# Mutating a nanobody against an Alteromonas winged helix-turn-helix protein

A lone phenylalanine stands out at the target site, on a loop close to helices rich in arginine and glutamate. It belongs to a winged helix-turn-helix domain-containing protein from an unclassified Alteromonas, and the binder is a nanobody (VHH). All structures and binding effects described here are computed, and none has been measured.

Target sequence: MNKRTLPRQEQSTPHSIASSTLRDRQKIVEQLRKTKTNTIYFREKLGLISPAPRIKELRERGFVIATTPINARSQDGRLHRNVAEYCLISEPTTSSGECSKG

Starting nanobody: QVQLVESGGGSVQAGGSLRLSCVASGDTSNVWIVGWFRQAPGKEREGVAALILVLDRTYYADSVKGRFTVSLDNAKNTVYLQMNSLKPEDTALYYCAADESGRRLGLRPGDYDYWGQGTQVTVSA

Co-folded model of the target and the binder:
Amino acid sequence: MNKRTLPRQEQSTPHSIASSTLRDRQKIVEQLRKTKTNTIYFREKLGLISPAPRIKELRERGFVIATTPINARSQDGRLHRNVAEYCLISEPTTSSGECSKG
Amino acid sequence: QVQLVESGGGSVQAGGSLRLSCVASGDTSNVWIVGWFRQAPGKEREGVAALILVLDRTYYADSVKGRFTVSLDNAKNTVYLQMNSLKPEDTALYYCAADESGRRLGLRPGDYDYWGQGTQVTVSA
Repeated sequence: MNKRTLPRQEQSTPHSIASSTLRDRQKIVEQLRKTKTNTIYFREKLGLISPAPRIKELRERGFVIATTPINARSQDGRLHRNVAEYCLISEPTTSSGECSKG
Repeated sequence: QVQLVESGGGSVQAGGSLRLSCVASGDTSNVWIVGWFRQAPGKEREGVAALILVLDRTYYADSVKGRFTVSLDNAKNTVYLQMNSLKPEDTALYYCAADESGRRLGLRPGDYDYWGQGTQVTVSA
């Protein structure tokens, strides 16, 4: 099996730890804790080109996130239809809410 | 695969401090939780602290709350365990562990997929 590994300590700042995927998931959670947020905002203001795969990963791990299609304007003023807007409804609990299912 | 290497262990007198480091390498893109565990001679491995990466949230065993702190340096792929007010009871081999599944948020050793080799902490009276 031929796999690609991240440069060990690199460490280049934009992609240095746990990959851009972890950082993107962190940005999404931080933003959605503040307010519901659409894909254009994620792309243009937060530099997240494609939030949808990250949202899928978060949902798989117990985040409850609603998606609603909206119309939204990009920075250049163009109106976009059917833009996904995400709303964080709940986050997974820590070990104080430890799952007892065995 | 994820590789974890602990360092920073040593000997210290009671009341002292140590900071352990856990450097993660390999494909860490799906690491969800990093945990610290310890095992004293003749005892079962027990959870000490965990950092849930996406939440930037920490969890501590009751025996170490207020004395130990977990933190992350994203740039160095390194998780730290700052241990203050050390007691002889803290003497153990300390392990760093990583969990990719995220199905359980806690300090159960069986939920963690990757393990380091450990670093010894010895606290003398």

Numbering is sequential along each chain and follows no antibody scheme. Each round mutates the reference, meaning the best design so far, and is compared with it. The first reference is the starting nanobody, which cannot be placed on the target with confidence.

## Round 1

The nanobody changes from S to A at position 29 in CDR1 and from R to P at position 57 in CDR2. Neither original residue has contacts that can be assigned.

Predicted binding is reduced, and the pair is dropped. The variant's placement is also uncertain, so contacts cannot explain the loss.

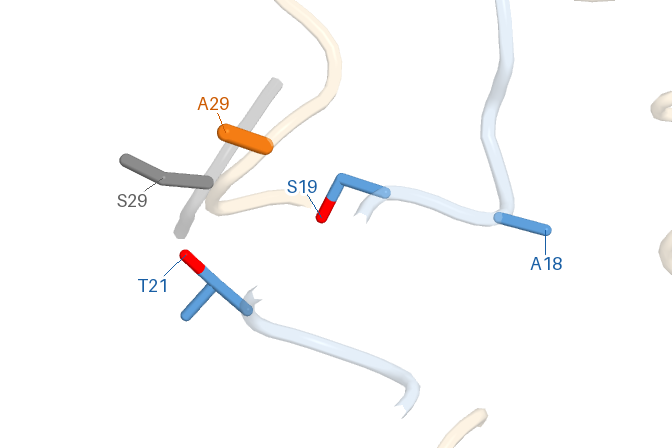
S to A at position 29 near target A18, S19 and T21, with the old side chain gray, the new one orange and target residues blue. The close-ups each come from a single predicted structure, whose polar contacts are dashed; the description keeps to bonds found in a majority of the models.

## Round 2

Both mutations fall in CDR3, whose partners on the target are unknown: S to N at position 101 and L to V at position 105.

Computed binding stays about level, and the reference stands. Adding an amide and shortening a hydrophobic side chain leave the pose unresolved.

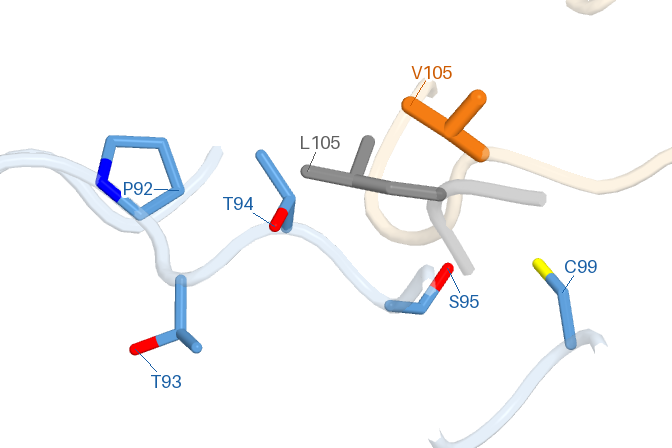
L to V at position 105, with target P92, T93, T94 and S95.

## Round 3

The still unplaced starting design takes W to Q at position 32 in CDR1 and V to H at position 54 in CDR2.

The result is a poorer predicted binder and is set aside. Losing hydrophobic surface may be the cost, although there is no dependable pose to check this against.

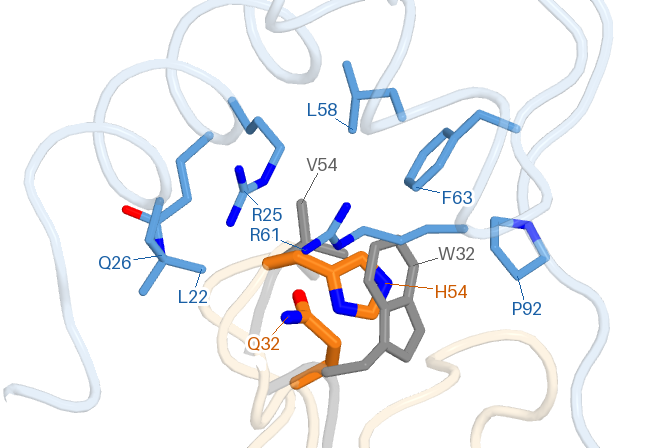
W to Q at position 32 and V to H at position 54, with target residues including R25, L58, R61 and F63.

## Round 4

This round pairs L to N at position 55 in CDR2 with R to P at position 103 in CDR3, again with no known contacts.

Computed binding goes down, so neither is kept. The complex remains ill defined, and either mutation could be responsible.

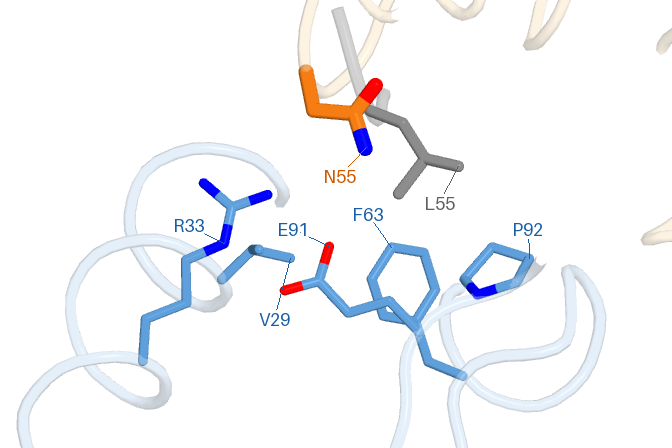
L to N at position 55, with target V29, R33, F63, E91 and P92.

## Round 5

A single mutation, T to S at position 28, removes a methyl group from a CDR1 residue with no established partner.

Predicted binding is improved, and the variant becomes the reference. A credible pose emerges: binder S28 pairs its backbone with that of target H15, and its hydroxyl hydrogen bonds to the backbone of target H15 and I17. In this background, the smaller side chain may help CDR1 settle against that target loop.

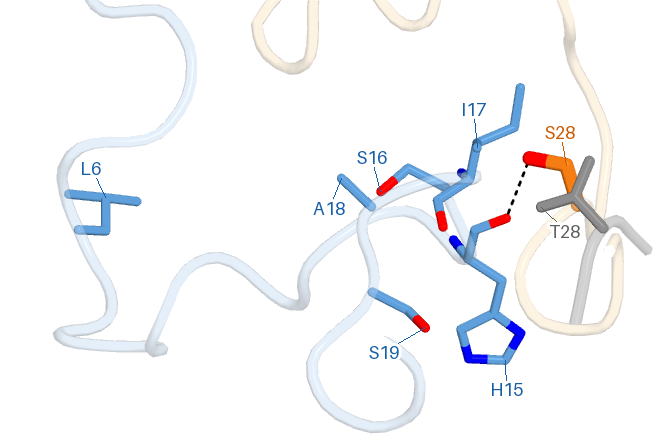
T to S at position 28, beside the target stretch from H15 to S19.

## Round 6

L to N at position 55 returns, now alone. In the reference, this CDR2 leucine rests against target F63.

The variant is a better predicted binder and is carried forward. Binder N55 keeps the contact with F63, hydrogen bonds to target E91 through its side chain, and bonds to target R33 through its backbone. An amide probably suits a spot where an aromatic ring lies among charged groups. The pose also moves: framework N74 gains a hydrogen bond to target Q26, while binder D27 and S28 lose their hold on target H15.

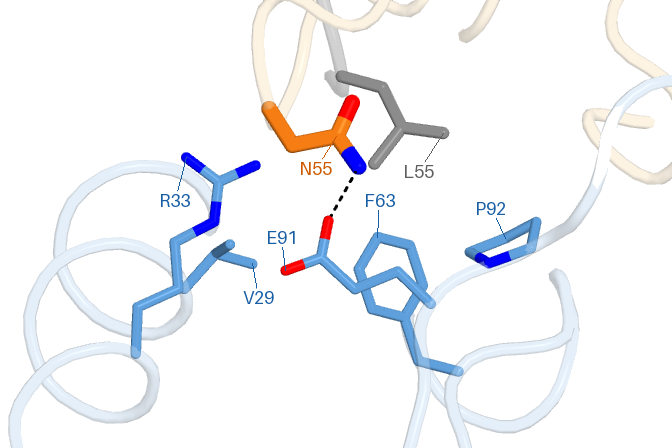
L to N at position 55, with target R33, F63 and E91 among the residues drawn.

## Round 7

CDR3 changes from S to D at position 101, where the serine only grazes target R61.

Predicted binding is essentially unchanged, and the serine stays. Binder D101 hydrogen bonds to R61, but through its backbone, which may be why the added negative charge brings no clear gain.

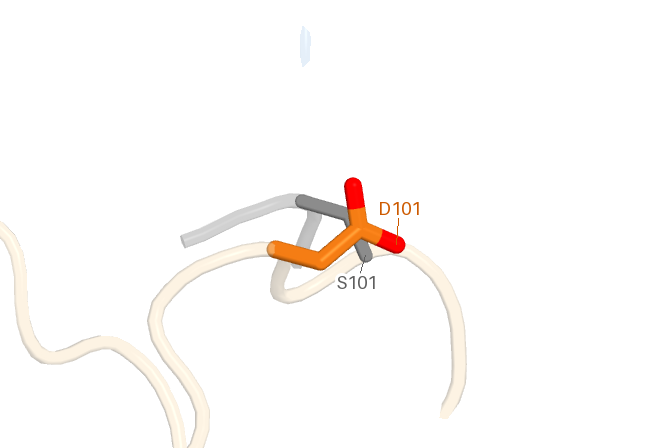
S to D at position 101, with no target residue near enough to be drawn.

## Round 8

The mutation is W to D at position 32. This CDR1 tryptophan lies against target R25, E57, L58 and R61.

Computed binding falls sharply, so W32 is retained. The variant has no reliable placement. The broad indole ring probably covers the leucine and the aliphatic stems of the charged residues, which a short aspartate cannot do even with arginines nearby.

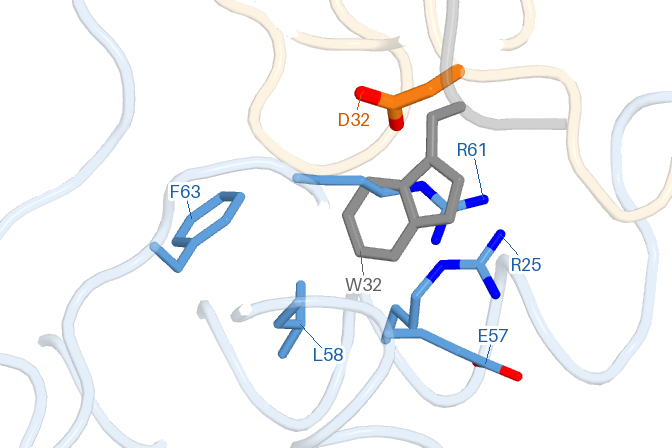
W to D at position 32, with target R25, E57, L58, R61 and F63.

## Round 9

CDR2 receives L to I at position 53 and R to L at position 57. Binder L53 presses on target L22 and bonds through its backbone to target Q26, while binder R57 brushes target P92 and T94.

Predicted binding is greatly reduced, and both are discarded. The pose becomes uncertain. Isoleucine's branching near the backbone may fit poorly against L22, but its effect cannot be separated from the loss of the arginine.

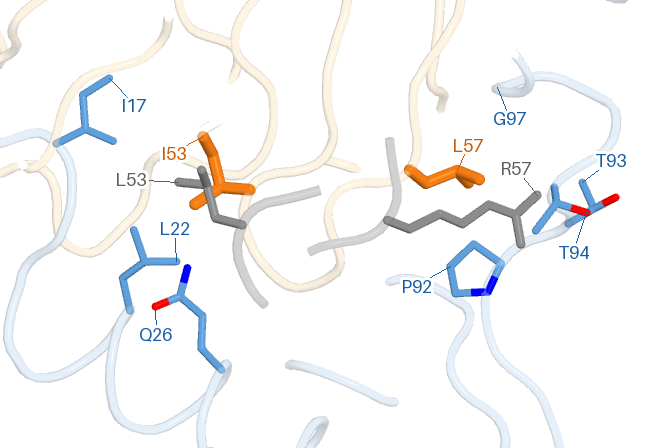
L to I at position 53 and R to L at position 57, with target residues including L22, Q26, P92 and T94.

## Round 10

R to K at position 57 in CDR2 comes with G to P at position 102 in CDR3. The arginine has only glancing contact with target P92 and T94, as the glycine does with target R61.

This is a much poorer predicted binder, and the reference holds. No clear pose survives. Lysine preserves the charge, so proline's restriction of the CDR3 backbone is a plausible cause, though it is not tested alone.

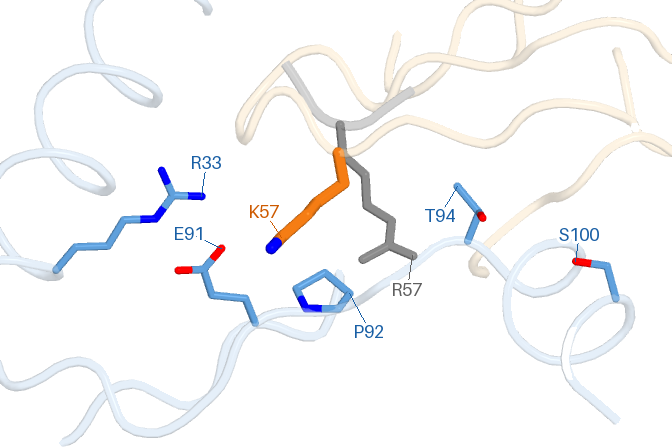
R to K at position 57, with target R33, E91, P92 and T94.

## Round 11

The mutations are S to D at position 29 in CDR1 and I to L at position 52 in CDR2. The backbone of binder S29 hydrogen bonds to target R25, and binder I52 has no consistent contact with the target.

Computed binding goes up, and both enter the reference. Binder D29 keeps the bond to R25 and adds a side-chain hydrogen bond to target S19, while binder L52 just reaches target P92. Elsewhere, binder R103 loses its bond to the backbone of target E60. The link to S19 is the most visible explanation, but L52 may contribute.

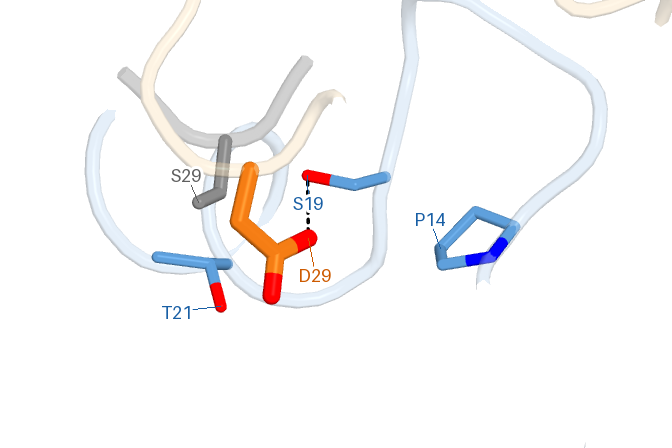
S to D at position 29, with target P14, S19 and T21.

## Round 12

S to T at position 28 restores the starting residue, alongside another try of S to D at position 101. Binder S28 currently hydrogen bonds to the backbone of target S16, and the backbone of binder S101 to target R61.

The pair improves predicted binding and is adopted. Binder T28 merely skims target S16, I17 and S19, and D101 keeps the bond to R61. The backbone bond from binder N55 to target R33, which had lapsed, returns, while one from binder E100 to R61 disappears.

These contacts do not readily explain the gain. Set beside rounds 5 and 7, the result suggests that the effects of these mutations depend on the surrounding sequence.

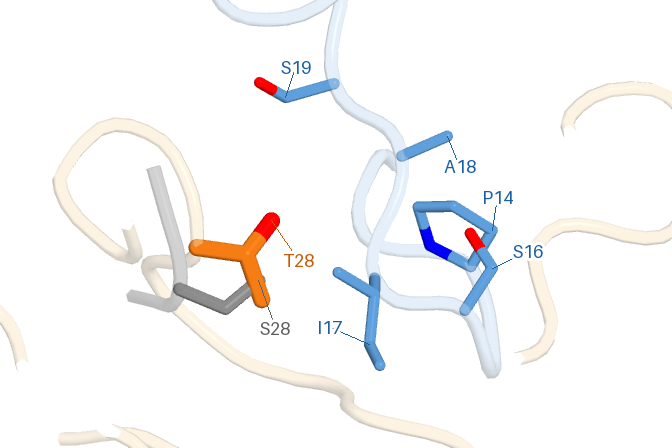
S to T at position 28, with target P14 and S16 through S19.

## Round 13

This round combines L to T at position 53 in CDR2 with E to G at position 100 in CDR3. The leucine sits against target I17 and L22 and has a backbone bond to target Q26. The glutamate lightly contacts target R61.

Computed binding drops steeply, and the reference is kept. In a shifted pose, binder T53 holds on to L22 and Q26 but loses I17, while G100 stays at the edge of R61. Threonine may be too small and polar to span the hydrophobic patch, and glycine may also loosen CDR3.

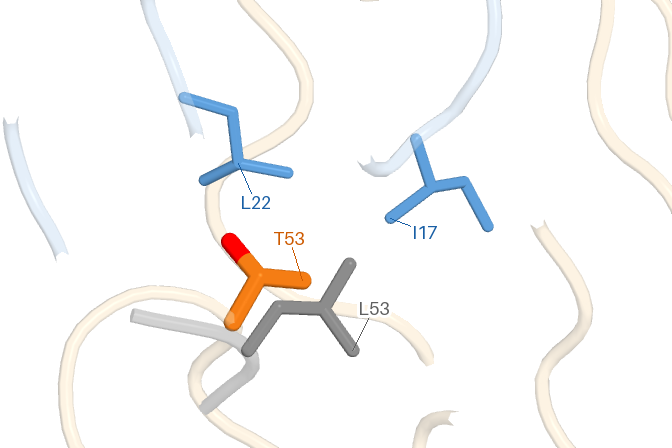
L to T at position 53, with target I17 and L22.

## Round 14

CDR1 changes from V to G at position 34, a residue in marginal contact with target I17.

Predicted binding is strongly reduced, so the valine remains. The variant cannot be placed reliably. So slight a contact hardly accounts for this, and the valine more likely supports the nanobody's own structure beneath CDR1.

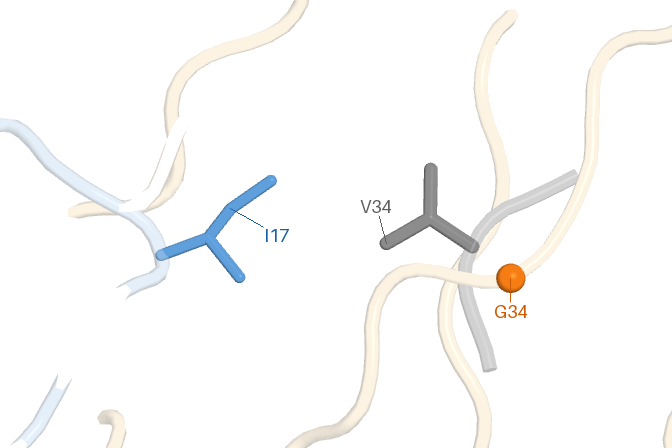
V to G at position 34, with the variant laid onto the reference pose beside target I17.

## Round 15

The nanobody takes R to A at position 57 in CDR2 and L to E at position 105 in CDR3. Both old residues lie at the fringe of the interface, the arginine by target P92 and T93 and the leucine by target S95.

A far poorer predicted binder results, and it is not kept. Its pose is undefined, and the faint contacts lost do not explain the size of the effect. Altered loop packing or the more negative charge could be involved.

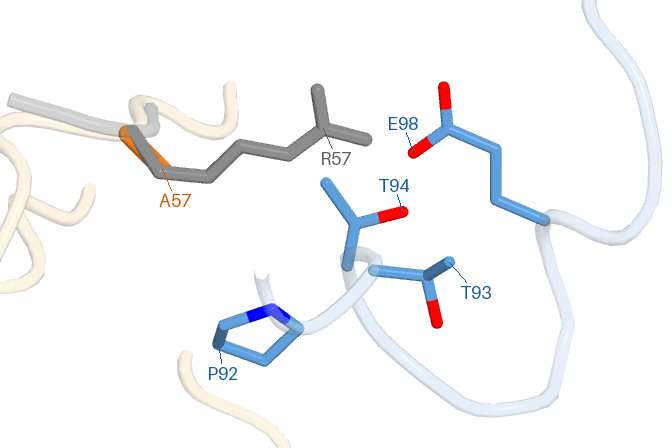
R to A at position 57, with the variant laid onto the reference pose near target P92, T93, T94 and E98.

## Round 16

D to L at position 29 is tested alone. This CDR1 aspartate hydrogen bonds to target S19, leans on target T21 and bonds through its backbone to target R25.

Computed binding goes down by a wide margin, and D29 stays. Confidence in the pose is lost. Leucine branches much as aspartate does but has neither its charge nor its hydrogen bond acceptors, so polar chemistry appears to matter here.

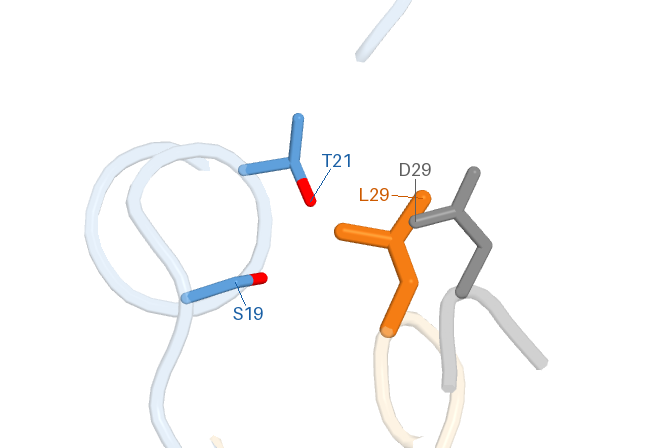
D to L at position 29, with target S19 and T21.

## Round 17

The mutation is R to G at position 103 in CDR3. In the current reference, the arginine lies along target E60 and once again hydrogen bonds to its backbone.

Predicted binding is much reduced, and the mutation is rejected. No settled pose remains. The cause could be the lost grip on E60, the added flexibility of glycine, or both.

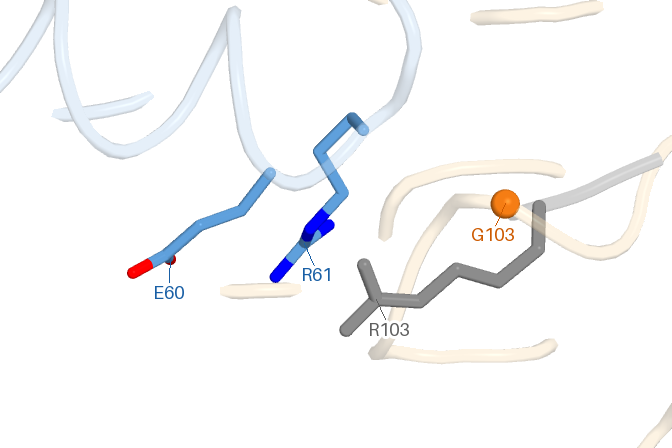
R to G at position 103, with target E60 and R61.

## Round 18

Neighbours in CDR1 change together: T to N at position 28 and D to T at position 29. Binder T28 sits loosely by target S16, I17 and S19, while binder D29 engages target S19, T21 and R25.

The variant is a poorer predicted binder, leaving the reference in place. Binder N28 brushes target A18 and S19, and T29 retains only the backbone bond to R25. The pose shifts, and binder V54 comes away from target L58. Losing the aspartate's side-chain contacts is a likely cause, in line with round 16, though N28 may share in it.

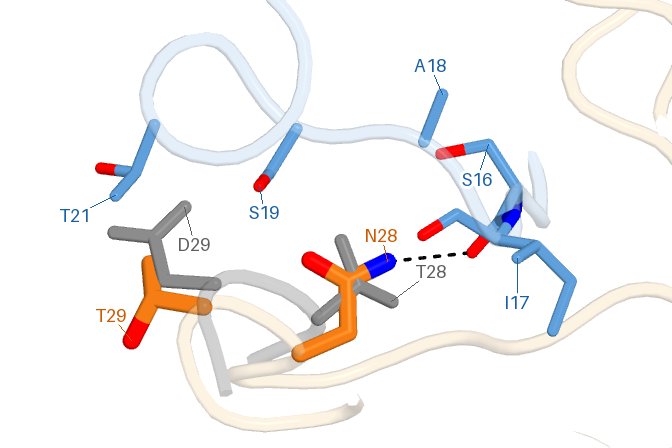
T to N at position 28 and D to T at position 29, with target S16 through S19 and T21.

## Round 19

R to A at position 103 puts a methyl group in place of the CDR3 side chain that rests on target E60 and bonds to its backbone.

Computed binding falls heavily, and R103 is retained. Binder A103 leaves E60 and only grazes target R61. The backbone bond to R61 passes from binder D101 to E100, and binder V54 loses target L58. Since alanine and glycine both fare badly, the missing arginine side chain is a likelier explanation than flexibility alone.

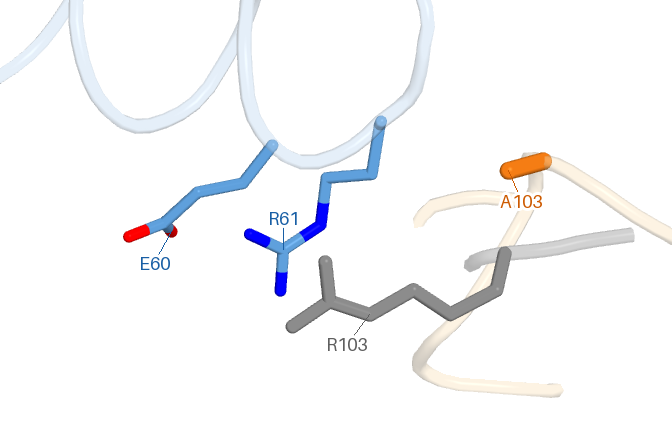
R to A at position 103, with target E60 and R61.

## The resulting design

The best design is the reference set in round 12, a far better predicted binder than the start, with a confidently modelled interface. It carries S to D at position 29, I to L at position 52, L to N at position 55 and S to D at position 101. Position 28 is back to threonine.

Final nanobody: QVQLVESGGGSVQAGGSLRLSCVASGDTDNVWIVGWFRQAPGKEREGVAALLLVNDRTYYADSVKGRFTVSLDNAKNTVYLQMNSLKPEDTALYYCAADEDGRRLGLRPGDYDYWGQGTQVTVSA

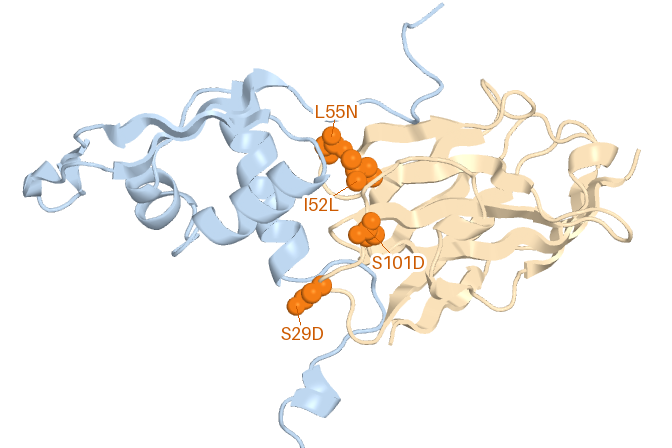
The whole final complex, with the target pale blue, the binder pale orange and the side chains that differ from the start as orange spheres.

## What this target wants from a binder

The predictions favor a hydrophobic centre. Binder position 32 calls for a broad aromatic side chain against target R25, E57, L58 and R61. Leucine at position 53 spans target I17 and L22, and valine at position 54 meets target R25, L58 and F63, although these positions are mutated only in pairs with others.

Around that centre, they favor specific polar groups on the binder: aspartate at position 29 for target S19, asparagine at position 55 for target F63 and E91, and a long arginine at position 103 for target E60. Position 101 reaches target R61 through its backbone and accepts serine or aspartate. The framework also takes part, with binder V23, A24, N77 and V79 along the target loop from H15 to A18 and binder N74 at target Q26, though no round tests these residues.

The computed results argue against aspartate at position 32, a hydrophobic residue at position 29, and cutting back the side chains at positions 34 or 103. Every paired mutation involving binder R57 or a new proline also lowers predicted binding, with the individual causes unresolved. Light contact with the target does not mean that a residue is free to change.